# Mutating a nanobody against a halobacterial output domain-containing protein

The target was a bacterial protein annotated as containing a halobacterial output domain, and this sequence may represent only one domain of it: MSEIQTYRVHARDDDRSHGHAVDASSFEEAAIAFVEMWRPPVDADNEVSVIVRETESGVELCYRIDLDGGDAMPCQ

The starting binder was a nanobody: QVQLQESGGGLVQAGGSLRLSCAASGNINSNTVMGWYRQAPGKEREFVAGIFRSITRYADSVKGRFTISRDNAKNTVYLQMNSLKPEDTAVYYCAATRYLSREDYWGQGTQVTVSS

Computed backbone of the complex, before any changes:
């Protein structure tokens, strides 16, 4: 089982203060969980970008999630 | 598809506890959010708690009093409700949702009544 870490996740187009804490085993899992549970608005391409910060390290990654495919991919 | 059956509702005194169960049948996968919503008379249905794999979310009004949990072997989700208040009186609905697939499934609800 992968180690659980605390992440802060928010939609890229939203205020950071509107984000939520997510305890997950990876950046990608935290991103998917945020979208599934908080359902941020999507863009015209049916996608949403989210910023995931690992609390302990301060590392931030961006994921683009496609509602049609369900996959999380790094942002460009 | 997904069928959901709630159980465990009833009448309880304020300060008491109840445990709700939701048995799911059909295609449940690891990307399914299981959750509880409630609707009091004359009010809109509101989110109570959700679980996605091991990740949980709670409405502020129940945080610290309610605990959602999941038994994957039984395909069942639970809502442990402690320190119940009259304001918790509502019909409680179990939901299985996959937002990325635009799929929502609902149970028929179970009544919880908290008397003072």
């Amino acid at each position: 089982m992968s180690e659980i870490q605390t992440y802060r996740v928010h939609a890229r187009d939203d205020d950071r203060s509107h984000g939520h804490a997510v305890d997950a085993s990876s950046f990608e899992e935290a991103a998917i969980a945020f979208v599934e549970m908080w359902r941020p608005p999507v863009d015209a391409d049916n996608e949403v970008s989210v910023i995931v910060r690992e609390t302990e390290s301060g590392v931030e990654l961006c994921y683009r999630i496609d509602l049609d495919g369900g996959d999380a991919m790094p942002c460009q | 598809q997904v069928q959901l059956q709630e159980s465990g509702g009833g009448l309880v005194q304020a300060g008491g506890s109840l445990r709700l169960s939701c048995a799911a049948s059909g295609n449940i996968n690891s990307n399914t959010v299981m959750g509880w919503y409630r609707q009091a008379p004359g009010k809109e249905r509101e989110f109570v708690a959700g679980i996605f794999r091991s990740i949980t979310r709670y409405a502020d009004s129940v945080k610290g009093r309610f605990t959602i949990s999941r038994d994957n072997a039984k395909n069942t989700v639970y809502l442990q409700m402690n320190s119940l208040k009259p304001e918790d009186t509502a019909v409680y609905y179990c939901a299985a949702t996959r937002y990325l697939s635009r799929e929502d499934y609902w149970g028929q609800g179970t009544q919880v009544t908290v008397s003072s």

The site centred on a target helix carrying E29, I32, A33, V35, E36, M37 and W38. Around it lay strand residues, including V22, A24, I65 and G70, and loop residues, including R39, P40 and L67. The nanobody reached it through V33 in CDR1, F52, R53, I55 and R57 in CDR2, and T97, Y99, L100, R102 and D104 in CDR3. Numbering is sequential along each chain and follows no antibody scheme.

All structures and effects on binding described here came from computation, not from laboratory tests. Each round mutated the template, meaning the best design up to that point, and was compared with it.

## Round 1: Y99Q/L100I

Y99Q/L100I was predicted to leave binding about as it was. In CDR3, Y99 had rested against target V35, E36, R39 and L67, with hydrogen bonds to E36 and the backbone of P40. Glutamine kept most of this but gave up V35 and P40. Isoleucine at 100 lost the leucine's contacts with target V35 and I65, held on to E36, L67 and G70, and added a backbone hydrogen bond to E36. Gains and losses may have balanced, and the starting design remained the template.

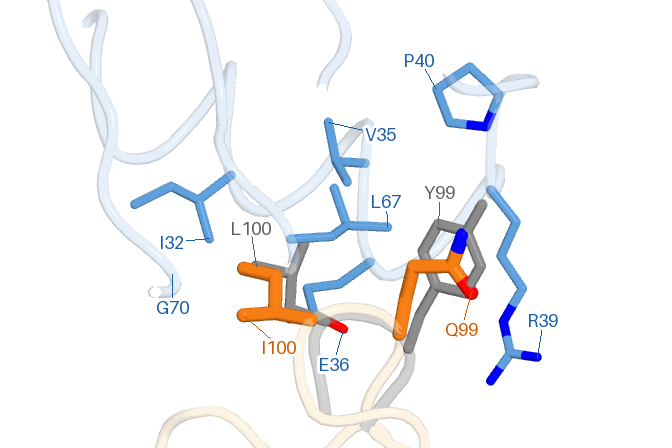
Y99Q/L100I beside target V35, E36, R39, P40 and L67, with old side chains in gray, new ones in orange and target residues in blue. Throughout, dashed lines are the polar contacts of just the one model drawn; only those that persist from model to model count as bonds in the text.

## Round 2: G50D/Y99D

G50D/Y99D greatly stabilized the modelled complex. Position 50 in CDR2 only grazed target M37, whether as glycine or aspartate. D99 lost the tyrosine's packing and hydrogen bonds and sat near target E36, a like charge, so the mutated residues' own contacts did not explain the gain.

Their neighbours offered a clue. Binder R57 now lay against target M37, while binder R102 left target N46 to pack against R39 and hydrogen-bond to the backbone of P40. The new acids may have helped position these arginines, though neither mutation could be credited separately from this round. The double mutant became the template.

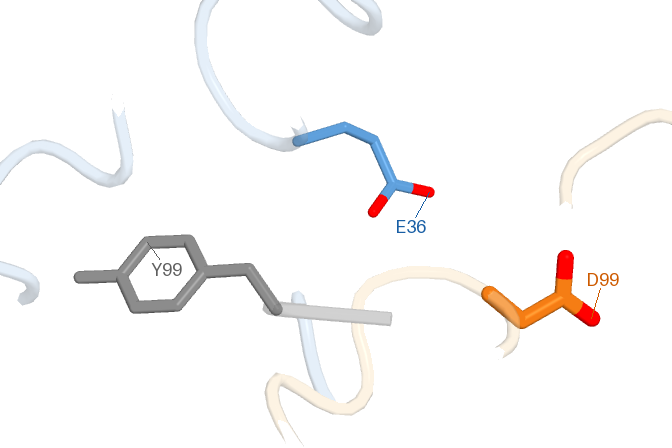
Y99D near target E36, with the old binder laid onto the new pose.

## Round 3: R102L

After R102L, the binder showed a large loss in predicted affinity relative to the template. The CDR3 arginine had lain against target R39 and L67 and hydrogen-bonded to the backbone of P40. Leucine is shorter and has no side-chain hydrogen-bond donor, which may be why it could not substitute. The variant could not be placed reliably on the target, and R102 stayed.

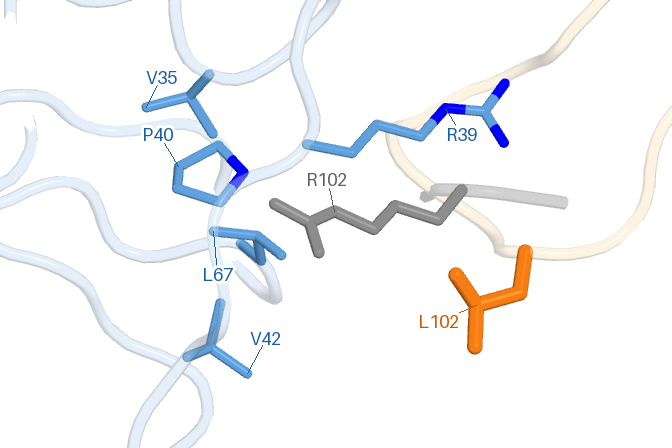
R102L with target V35, R39, P40, V42 and L67.

## Round 4: R53H

The R53H variant was judged a much worse binder in the prediction. R53, in CDR2, had packed against target E29 and formed a salt bridge with it. Histidine managed only a hydrogen bond to that residue. Being shorter and mostly uncharged at neutral pH, it was probably a poor partner for the glutamate. The template kept R53.

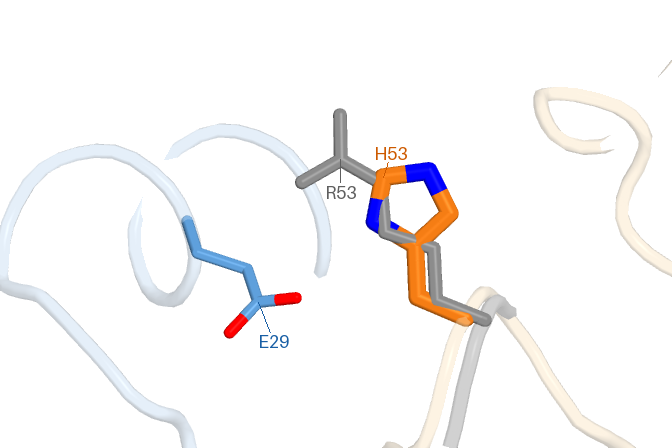
R53H beside target E29.

## Round 5: F52W/R102N

F52W/R102N was predicted to weaken binding sharply. F52, in CDR2, had covered target I32, A33, E36 and M37 on the helix, where tryptophan may have been too bulky. Asparagine at 102 can donate hydrogen bonds but lacks the reach arginine had toward target P40. No trustworthy pose emerged, and the loss could not be divided between the mutations. Both were dropped.

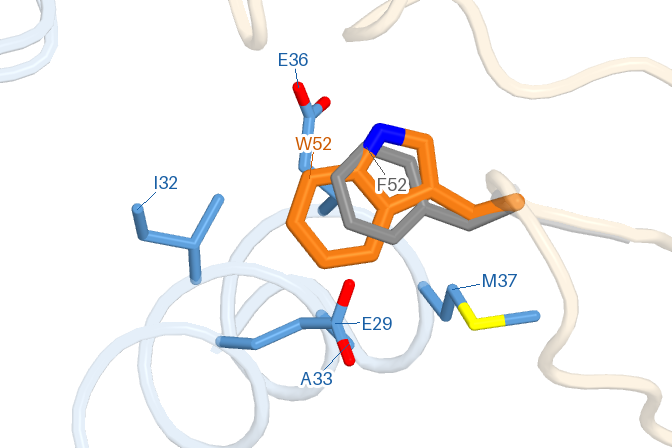
F52W with target I32, A33, E36 and M37, the variant laid onto the template's pose.

## Round 6: F52L/L100P

F52L/L100P strongly destabilized the computed complex. Leucine at 52 offered the helix a smaller surface than the flat phenyl ring. L100 had nestled among target V35, E36, I65, L67 and G70, with a backbone hydrogen bond to E36. Proline shortens that side chain, removes the backbone amide hydrogen and restricts the loop's shape. Either change could have been responsible, and the binding mode was too uncertain to tell. The template was unchanged.

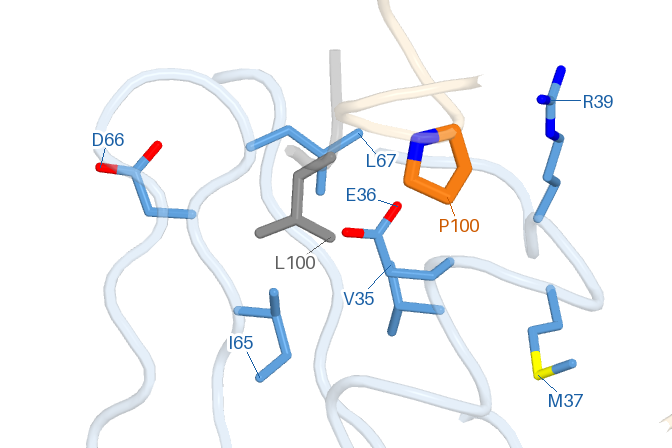
L100P with target V35, E36, I65 and L67, the variant laid onto the template's pose.

## Round 7: F52Y/R102K

With F52Y/R102K, predicted affinity fell far below the template's. Both substitutions were conservative. Still, tyrosine brought a hydroxyl to a largely nonpolar stretch of the target helix, and lysine kept the charge at 102 without the broad guanidinium group that lets arginine stack and donate hydrogen bonds in several directions. The model gave no dependable arrangement for this variant, so these remained possible explanations only. Neither mutation was kept.

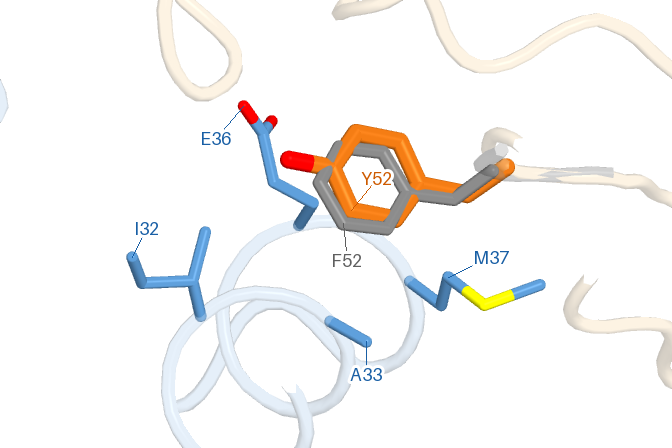
F52Y with target I32, A33, E36 and M37.

## Round 8: D104S

The D104S variant's computed binding was much worse than the template's. D104, in CDR3, had formed a salt bridge with target R39, which serine scarcely reached. Binder T97 also lost its hydrogen bond to R39, and packing loosened between binder R53 and target E29 and between binder L100 and target G70. Binder R102 gained a backbone hydrogen bond to R39 but brought its own positive charge close. The aspartate probably both neutralized R39 and held it in place, and it was retained.

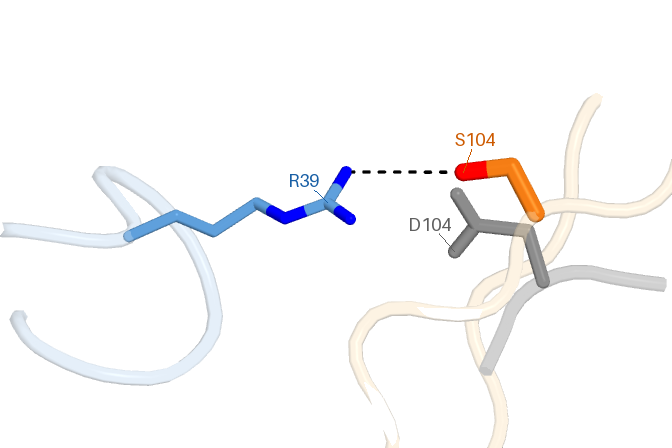
D104S beside target R39.

## Round 9: I51R/D99L

The predicted effect of I51R/D99L was to weaken binding greatly. I51, in CDR2, had made only marginal contact with target M37. This position usually faces into a nanobody's core, where arginine would be hard to accommodate. D99L removed a like charge near target E36, but perhaps also an acid that helped organize CDR3. With no credible pose and two mutations at once, the cause was unresolved, and the template stood.

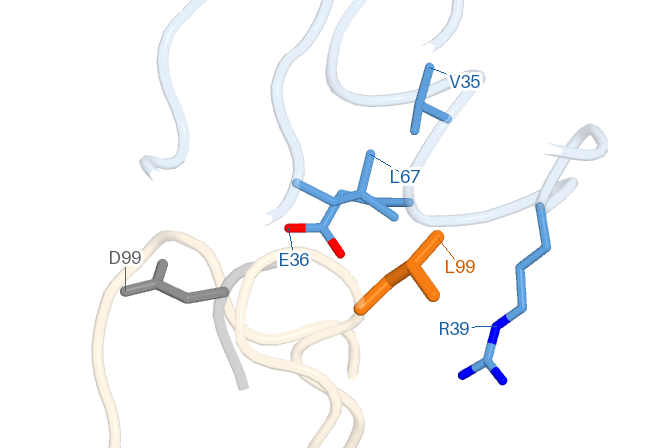
D99L with target V35, E36, R39 and L67, the variant laid onto the template's pose.

## Round 10: R53E

R53E severely destabilized the predicted complex. It put a negative charge where the binder's arginine had paired with target E29, presumably turning attraction into repulsion, and the model no longer settled on a binding mode. Together with R53H, this suggested that the position needed a long, positively charged side chain. R53 stayed.

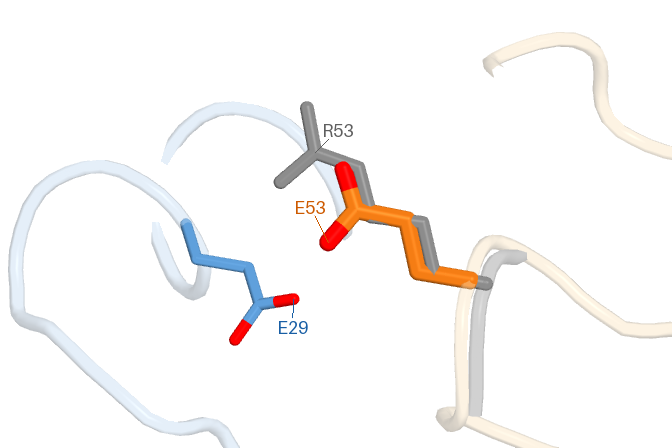
R53E with target E29.

## Round 11: D50G

After D50G, the binder showed a clear loss in predicted affinity. This reversion left D99 in place and so isolated one half of round 2. Position 50 again only brushed target M37, but binder I55 and R57 both lost their packing against that methionine. Binder R53 no longer packed against target E29, and binder R102 moved near the like charge of target R39. D50 therefore contributed, probably indirectly by bracing CDR2, and it remained in the template.

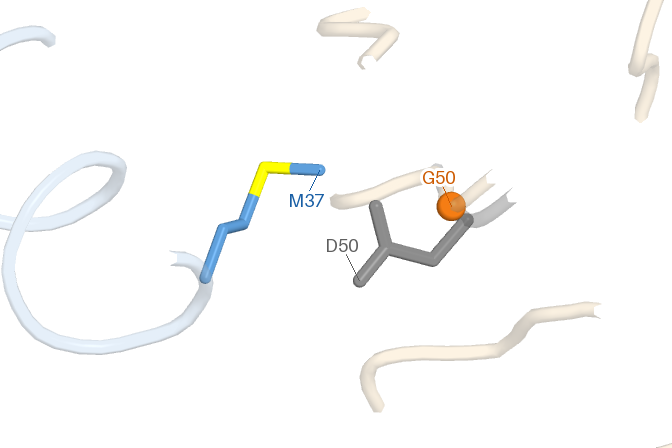
D50G near target M37.

## Round 12: F52Y

The F52Y variant was judged worse than the template in modelled binding. Tyrosine still lay on target I32, A33 and M37 but lost contact with E36, and neighbouring binder R53 lost its packing against target E29. The hydroxyl may have nudged the ring out of its seat. The loss was smaller than with F52Y/R102K, suggesting that lysine had added a cost of its own in round 7. F52 was kept.

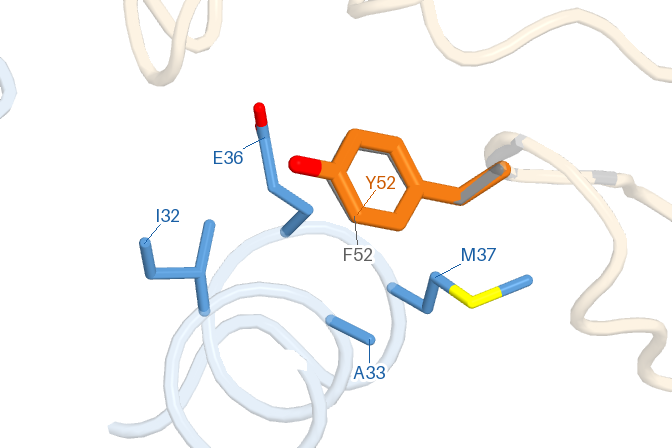
F52Y against target I32, A33, E36 and M37.

## Round 13: V33S

V33S was predicted to strengthen binding. In CDR1, valine had simply rested against target E36. Serine preserved that contact and added a hydrogen bond, plausibly because a small hydroxyl suits a carboxylate better than a methyl group does. Binder L100 also gained packing against target I32. Binder R102 came near the like charge of target R39, evidently without cancelling the benefit. V33S joined G50D/Y99D in the template.

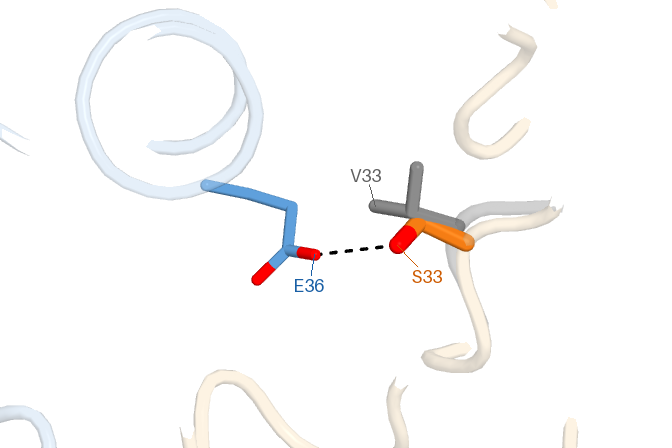
V33S beside target E36.

## Round 14: R57N

R57N markedly destabilized the modelled complex. The CDR2 arginine had stretched along target M37 and W38 and hydrogen-bonded to the backbone of M37 at the end of the helix. Asparagine was probably too short to provide both the packing and the bond, although the variant's position on the target was too uncertain to confirm this. R57 was retained.

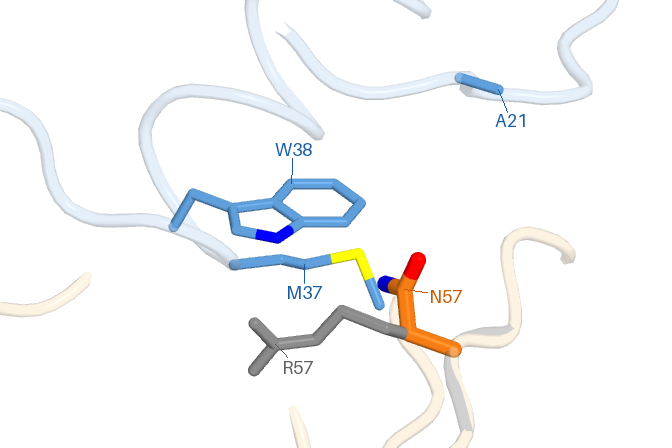
R57N with target A21, M37 and W38, the variant laid onto the template's pose.

## Round 15: T97L

T97L brought a large drop in predicted affinity. T97, near the base of CDR3, had hydrogen-bonded to target R39. Leucine removed the hydroxyl and added nonpolar bulk beside a charged group, and either could have hurt. The model found no convincing fit, and the template kept T97.

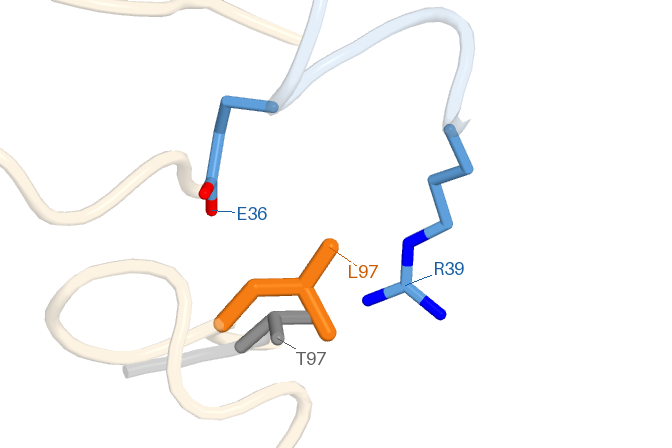
T97L with target E36 and R39.

## Round 16: T97H

The T97H variant was judged much worse in computed binding. Histidine preserved the hydrogen bond to target R39 and even packed against it. Elsewhere, binder L100 lost contact with target I32, and the charge of binder R102 moved away from R39. These contacts did not fully explain so large a loss. Since leucine and histidine are both bigger than threonine, limited space was a reasonable inference. T97 stayed.

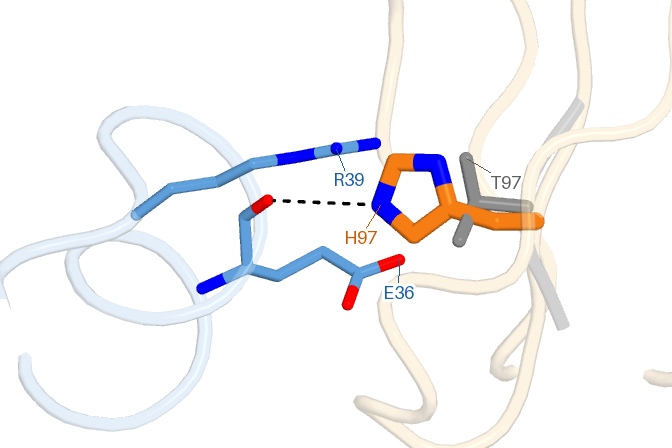
T97H beside target E36 and R39.

## The final design

The best design was the round 13 template, V33S/G50D/Y99D, which had a confidently modelled interface and was predicted to bind far better than the starting nanobody: QVQLQESGGGLVQAGGSLRLSCAASGNINSNTSMGWYRQAPGKEREFVADIFRSITRYADSVKGRFTISRDNAKNTVYLQMNSLKPEDTAVYYCAATRDLSREDYWGQGTQVTVSS

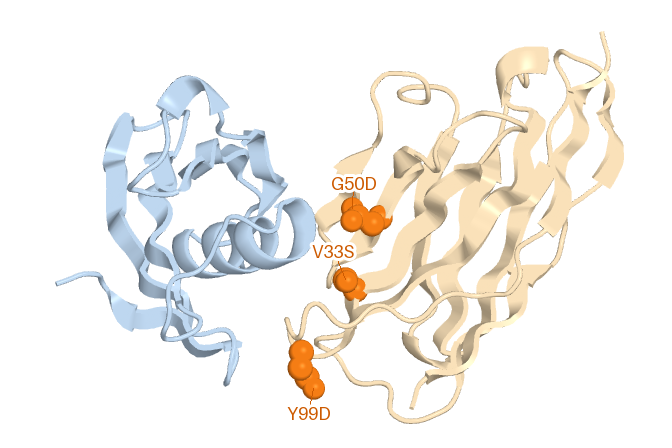
The whole final complex, with the target in pale blue, the binder in pale orange and the side chains that differ from the start as orange spheres.

## What this target wants from a binder

Along the target helix, the predictions favored phenylalanine at binder position 52 and a small hydrogen-bond donor, serine, at 33 facing target E36. Binder I55 and L100 supplied further nonpolar packing, though neither was tested alone. Long arginines were preferred at 53, opposite target E29, and at 57, along target M37 and W38.

Around target R39, the predictions favored a compact threonine at binder position 97, an aspartate at 104 for the salt bridge, and an arginine at 102 reaching the backbone of target P40. Aspartate at 50 helped despite hardly touching the target. Aspartate at 99 was carried with it, but its own contribution was never isolated.

The changes to avoid, by these predictions, were shortening the interface arginines or reversing the charge at 53, removing the acids at 50 or 104, adding a hydroxyl to the ring at 52, and enlarging the side chain at 97.